# Fitting a minibinder to a Kordiimonas PAS domain-containing protein

The target is a PAS domain-containing protein from Kordiimonas.

Target sequence: MKPLSGKFIPFFDVWVAFRAPGEVVPLWKNVRPMKFGDLLANVTMVKKYGPRDYRYRLLGSEVNLKMGDDPVGEDFFKYLPKHLHDYANTWLDNIIAQPCAAWHKMSLEFARDSSHHYESLNLPIRGGDGKIDTFLYYNKGWQPQAGENLGPLVSSGAQFFTIVPVDIGAGIPDAVPQLKSAHL

Starting binder: KKKELLKKYRKMKKELRKEAKEINKELKKIRKNDDDDDDNKKEEKDLEKEYKRLLKLMTIIQLLIWYLEDD

A model of the two together, with the target as the first chain:
Amino acid sequence: MKPLSGKFIPFFDVWVAFRAPGEVVPLWKNVRPMKFGDLLANVTMVKKYGPRDYRYRLLGSEVNLKMGDDPVGEDFFKYLPKHLHDYANTWLDNIIAQPCAAWHKMSLEFARDSSHHYESLNLPIRGGDGKIDTFLYYNKGWQPQAGENLGPLVSSGAQFFTIVPVDIGAGIPDAVPQLKSAHL
Amino acid sequence: KKKELLKKYRKMKKELRKEAKEINKELKKIRKNDDDDDDNKKEEKDLEKEYKRLLKLMTIIQLLIWYLEDD
Repeated sequence: MKPLSGKFIPFFDVWVAFRAPGEVVPLWKNVRPMKFGDLLANVTMVKKYGPRDYRYRLLGSEVNLKMGDDPVGEDFFKYLPKHLHDYANTWLDNIIAQPCAAWHKMSLEFARDSSHHYESLNLPIRGGDGKIDTFLYYNKGWQPQAGENLGPLVSSGAQFFTIVPVDIGAGIPDAVPQLKSAHL
Repeated sequence: KKKELLKKYRKMKKELRKEAKEINKELKKIRKNDDDDDDNKKEEKDLEKEYKRLLKLMTIIQLLIWYLEDD
């Protein structure tokens, strides 16, 4: 497995510290968001309320301030092109079924040919029933290197270049979701 | 009581978000001028500090809203 990028280690270490002995995924009751310190302004939290019902509960400031309206409380999928909804949902379902982290490289198009490239790490949290229902994202700016494979062309909205599972103590899925051809 | 507190926090967050956008806009102006003046460098540093403070306050308020809504 490819080692975790150094820029995410401080974020990952804070999350690891929330775990009780023997836990793979921490319980929300043991999460202390203020322990992220200066990282917290770049942390996004999404909570699952039901099948395909994920909502932003906290949005990292670099993304939040680039959006017109504040998306907190809104549907997570509202800001993804429709052809990515199944892919994103399947990834989240896989994390719930076999807990792992997910390392993303992506771009978001905000307005009039403005693209912003992000690298992020997604870490799961268990709710009060012991099931994973909360997802933390820590986002950093990222520039594609020359010749780097950026994945399928997307006509508008968002594009995921890569999503890589990261073992957090429960292994990783044997098969990962494949992104279908982009629809124009 | 709970509804009144949520209304207050939502208003506070909206105001903080607006203020953070204003500071970010001012930072872009200062950085675009590329002026090596010591007064501009200090203003940029002071604005960056205030910006980070506002972002932390926004996050704290949002966590309080989340706690109250899910309680």

All structures and outcomes here are computed predictions, not laboratory measurements.

## Around the target's R57 strand

Round 1 pairs two binder substitutions, R17K and Q62A. On helix 1, R17 hydrogen bonds to the target's N64, M67 and G68; on helix 2, Q62 bonds to the backbone of target R57. In this variant, predicted recognition is far poorer than in the starting design. No reliable bound arrangement emerges, so neither substitution can be singled out.

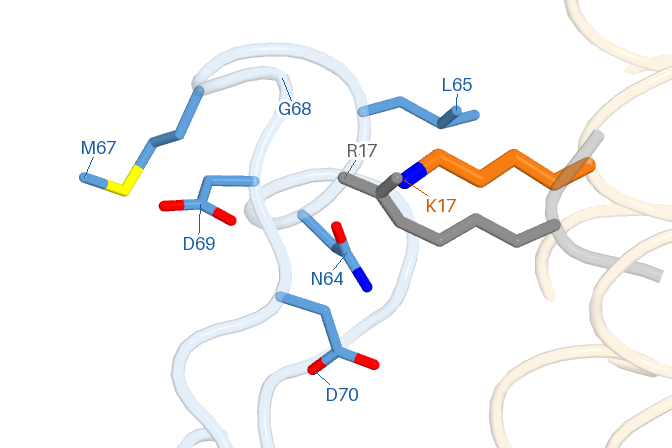
R17K beside target N64, M67 and G68, with the old side chain gray, the new one orange and target residues blue. The close-ups each come from a single predicted structure, whose polar contacts are dashed; only those that persist from model to model count as bonds in the text.

Round 2 tries D70N, at a binder aspartate that forms salt bridges with target K47 and R57. With this substitution, the binder is expected to bind less strongly. Asparagine only grazes those residues, probably because it lacks the charge that attracts them.

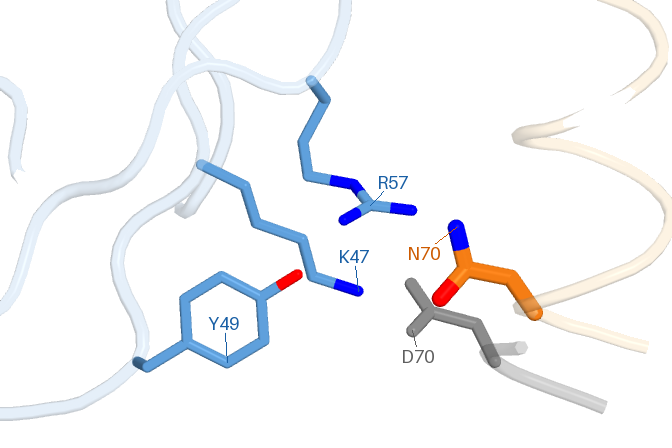
D70N with target K47, Y49 and R57.

Round 3 combines L63A and E69D. The binder's L63 rests against target P33 and L58, while its E69 pairs with target R57. My read on the prediction: probably a loss in affinity. Aspartate keeps the salt bridge, but alanine touches target M34 instead of leucine's partners. Lost hydrophobic bulk is a plausible cause, though it isn't tested alone.

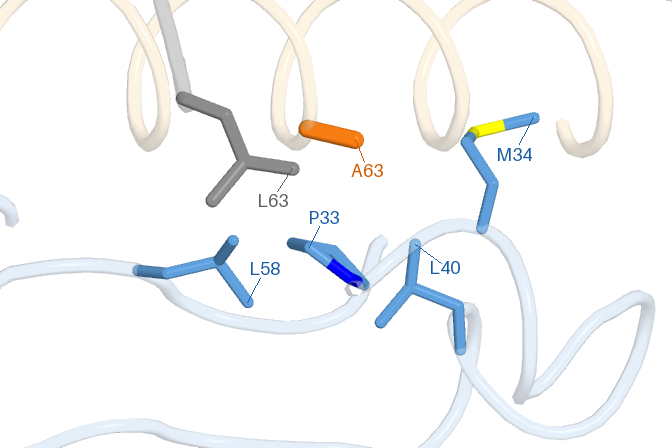
L63A among target P33, M34, L40 and L58.

## The target helix beginning at S61

Round 4 makes T59D, replacing a binder threonine that lies against target L40 and L58. Predicted recognition improves over the starting design, making this the best design so far. Aspartate touches target A41 and hydrogen bonds to both the backbone and side chain of target S61. Backbone NH groups are exposed at the start of a helix, which likely makes a short, negative side chain a good partner.

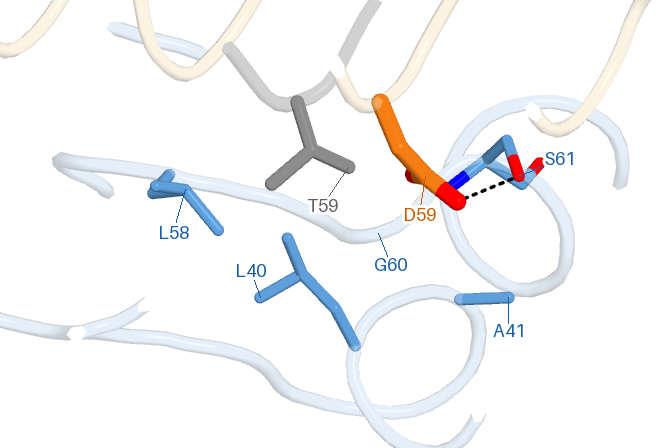
T59D with target L40, A41, L58 and S61.

Round 5 adds K21I and D70E. The binder's K21 touches target L65 and bonds to the backbone of target M67 and G68; its D70 now bonds to target W28. So edited, the binder should bind about as strongly, according to the prediction. Isoleucine just brushes L65, and glutamate leans on W28. The lost hydrogen bonds bring no clear net cost, and the pair is not kept.

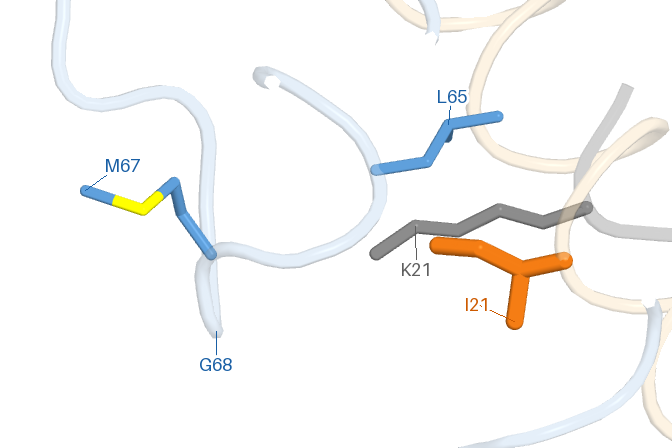
K21I near target L65, M67 and G68.

Round 6 tries D59L, at the binder aspartate bonded to target S61. My read: probably a loss in predicted affinity against the best design so far. Leucine contacts target L40, L58 and G60, but its side chain cannot hydrogen bond. Nonpolar contact apparently doesn't replace the bonds to S61.

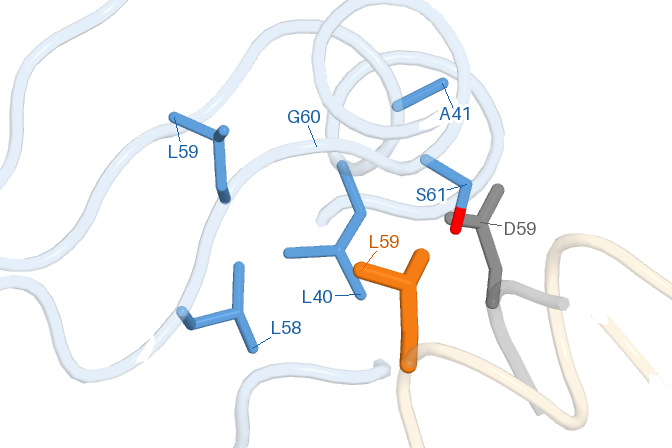
D59L with target L40, L58, G60 and S61.

Round 7 combines D59E, at that same aspartate, with L63N, at the binder leucine touching target P33, M34 and L40. In this variant, computed recognition is far poorer, and no dependable binding position is found. Glutamate may be too long for the S61 site, or asparagine too polar for its hydrophobic neighbours, or both.

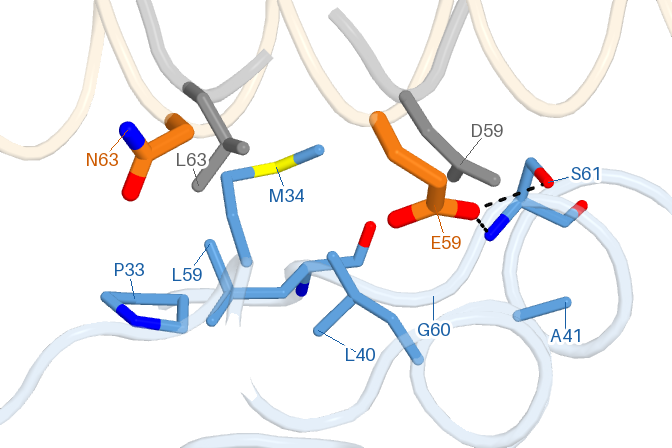
D59E and L63N with target P33, M34, L40 and S61.

Round 8 brings Y51F and L55F. Both binder residues touch target L65, and L55 also meets target S61 and E62. With this pair, the binder is predicted to bind far less strongly. Its F51 shifts to target A146, F55 keeps leucine's partners, and its M58 and Q62 lose links to target N64 and L59, respectively. A bulkier ring at 55 might displace helix 2, but the contacts don't fully explain so large a drop.

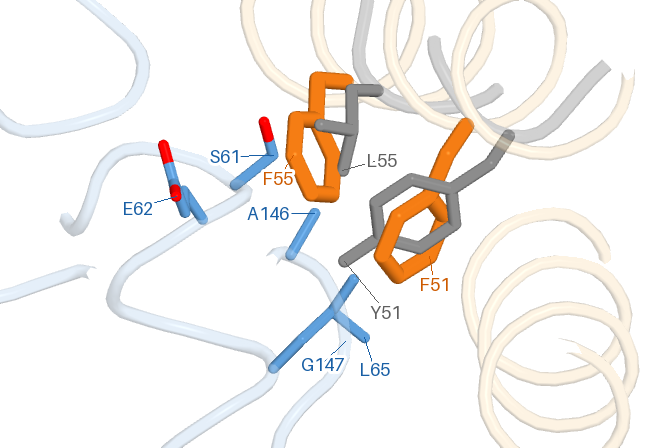
Y51F and L55F with target S61, E62, L65 and A146.

## The target's W28 patch and the interface edges

Round 9 applies D70E and D71Q to the T59D design. Binder D70 hydrogen bonds to target W28, while binder D71 has no lasting contact. My read on the prediction: probably a gain in affinity, and both are carried forward. Glutamate stays against W28 and reaches target R57 for a salt bridge; glutamine remains free. The extra reach may help, but D70E gave no net gain alongside K21I, so it can't take sole credit.

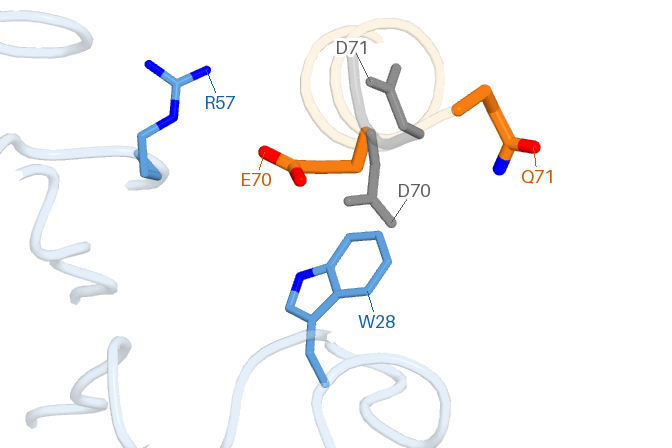
D70E and D71Q with target W28 and R57.

Round 10 makes K28Y, D36K, Q62E and W66F. The binder's K28 and D36 have no steady partners, its Q62 skims target L59, and its W66 lies against target W28, P33, M45 and L58. Predicted recognition improves over the best design so far, and all four stay.

Binder Y28 now touches target G147, while binder K36 remains unengaged. Binder E62 settles against target L58 and L59, bonding to the latter's backbone. Binder F66 keeps tryptophan's partners and adds target R57, including a backbone hydrogen bond. The smaller ring may let helix 2 sit closer to the strand, though no substitution is isolated.

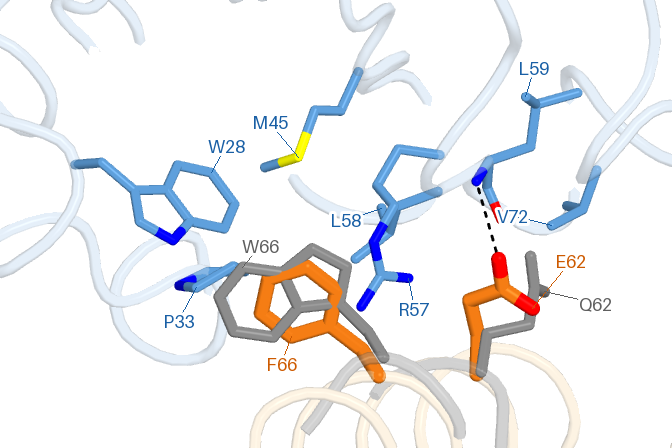
W66F and Q62E with target W28, P33, M45, R57, L58 and L59.

Round 11 tries K13R, Y28L, Y51F and E70I. In that order, the old binder residues contact the target at D70, at G147, at L65 and A146, and at W28 and R57. With these substitutions, the binder is expected to bind less strongly. Arginine moves to target V72, leucine only grazes target E148 and N149, phenylalanine keeps just L65, and isoleucine just W28. The salt bridges lost at binder positions 13 and 70 may contribute.

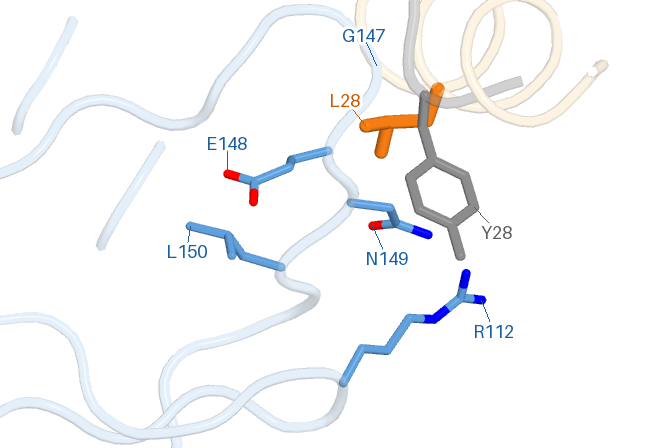
Y28L near target G147, E148 and N149.

Round 12 tests L63I, where the binder's leucine meets target P33, M34 and L40. My read: probably no real difference in predicted affinity, so leucine stays. Isoleucine loses P33 but retains the others, suggesting that hydrophobic bulk matters more here than exact shape.

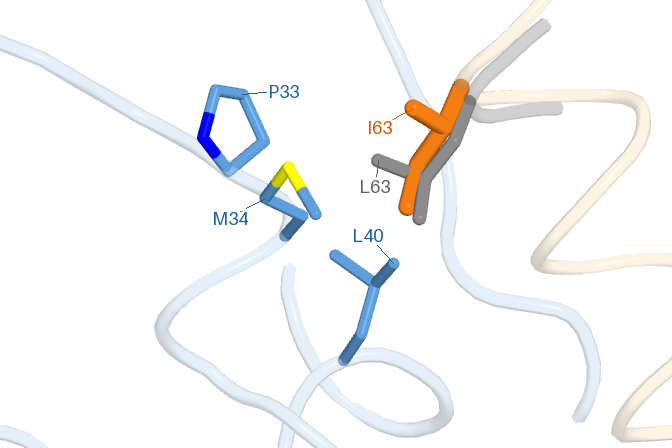
L63I with target P33, M34 and L40.

## The target's A146 loop

Round 13 makes L27I, at a binder leucine touching target A146. Predicted recognition is about equal to that of the best design so far, which stands. Isoleucine makes no lasting contact, so this peripheral touch probably contributes little.

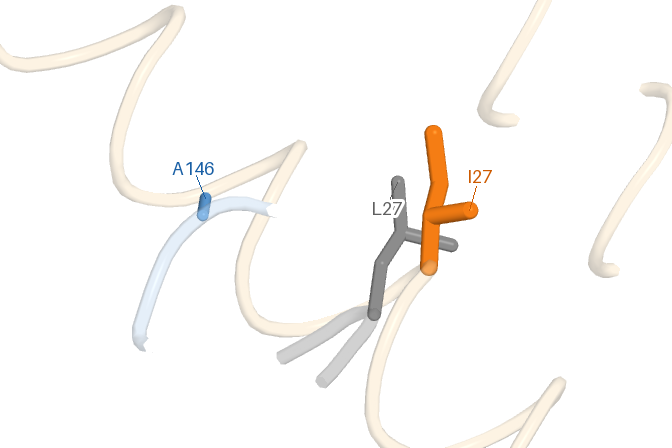
L27I beside target A146.

Round 14 tries N24R, at another binder residue resting on target A146. With arginine here, the binder is expected to bind about as strongly, and asparagine stays. The long side chain brushes target E62, L65, K66 and Q143 through A146, while binder R31 and Y51 lose their hold on A146. These exchanges may be minor, or may cancel out.

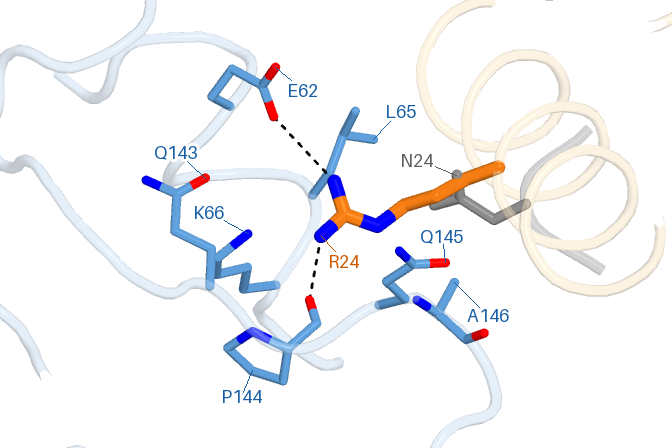
N24R with target E62, L65, K66 and Q143 through A146.

## Target S61 to G68 and its surroundings

Round 15 combines R17K, E50Q, F66L and Y67D. Binder R17 bonds to target N64, M67 and G68, and binder E50 has no steady partner. The binder's F66 covers the target's W28 patch, and its Y67 touches target P33. My read on the prediction: probably no real difference, and none is kept.

Lysine preserves arginine's hydrogen bonds, hinting that R17K alone may not explain round 1. Leucine retains only W28, and the new glutamine and aspartate stay unengaged. New links from binder Y51 to target E62 and from binder K56 to target D38 may offset the losses.

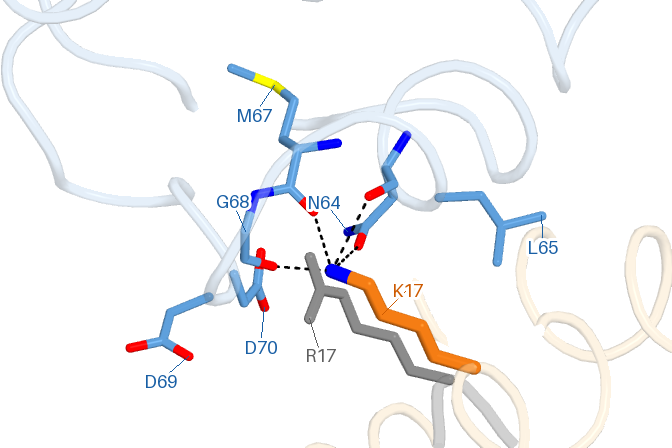
R17K with target N64, L65, M67 and G68.

Round 16 pairs K21F and D59S. Binder K21 touches target L65, and binder D59 bonds to target S61 while contacting target L40 and A41. In this variant, predicted recognition is far poorer than in the best design so far. Phenylalanine still meets L65, but serine keeps only the bond to S61's side chain, and binder E62 loses its bond to target L59. Losing the S61 backbone bond would fit the other results at position 59, although K21F may share the blame.

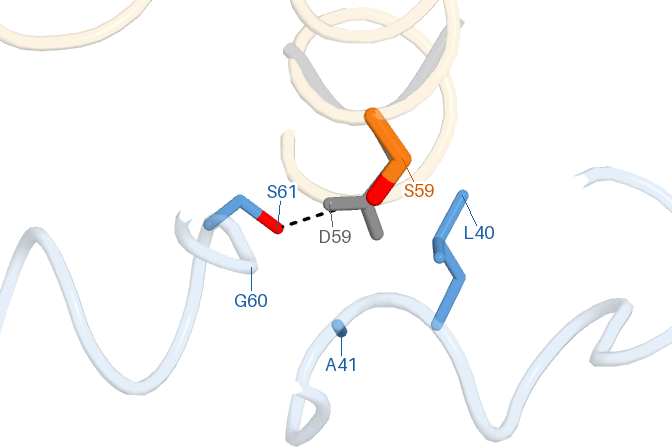
D59S with target L40, A41, G60 and S61.

## The whole interface

The best design overall comes from round 10 and carries K28Y, D36K, T59D, Q62E, W66F, D70E and D71Q. It is predicted to bind far better than the start, with a confidently modelled interface.

Final binder: KKKELLKKYRKMKKELRKEAKEINKELYKIRKNDDKDDDNKKEEKDLEKEYKRLLKLMDIIELLIFYLEEQ

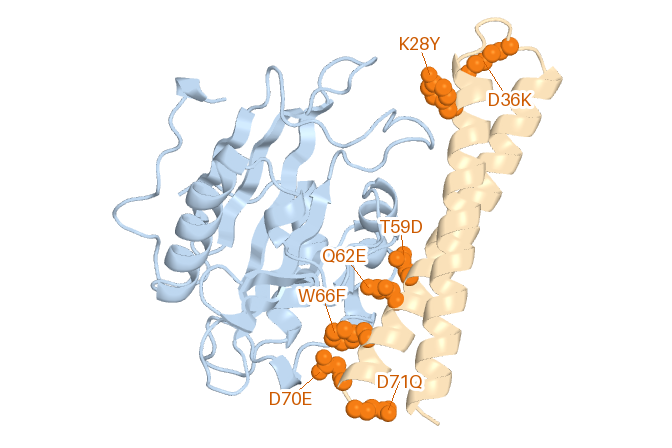
The final complex, with the target pale blue, the binder pale orange and side chains that differ from the start as orange spheres.

The predictions most clearly favor aspartate at binder position 59, bonding to the start of the target's S61 helix. Threonine and leucine do worse, as do paired substitutions that include serine or glutamate there.

Along the rest of binder helix 2, they favor leucine or isoleucine at 63 and acidic residues at 69 and 70, facing target R57. Glutamate at 62 and phenylalanine at 66 are supported only as part of a group. On helix 1, arginine at 17 bonds to the target backbone at N64, M67 and G68, and lysine can do the same, while positions 24 and 27 tolerate the changes tried.

The predictions argue against removing the charge at binder position 70 and, on evidence from combined substitutions, against small or polar residues at 63, R17K together with Q62A, and phenylalanines at both 51 and 55.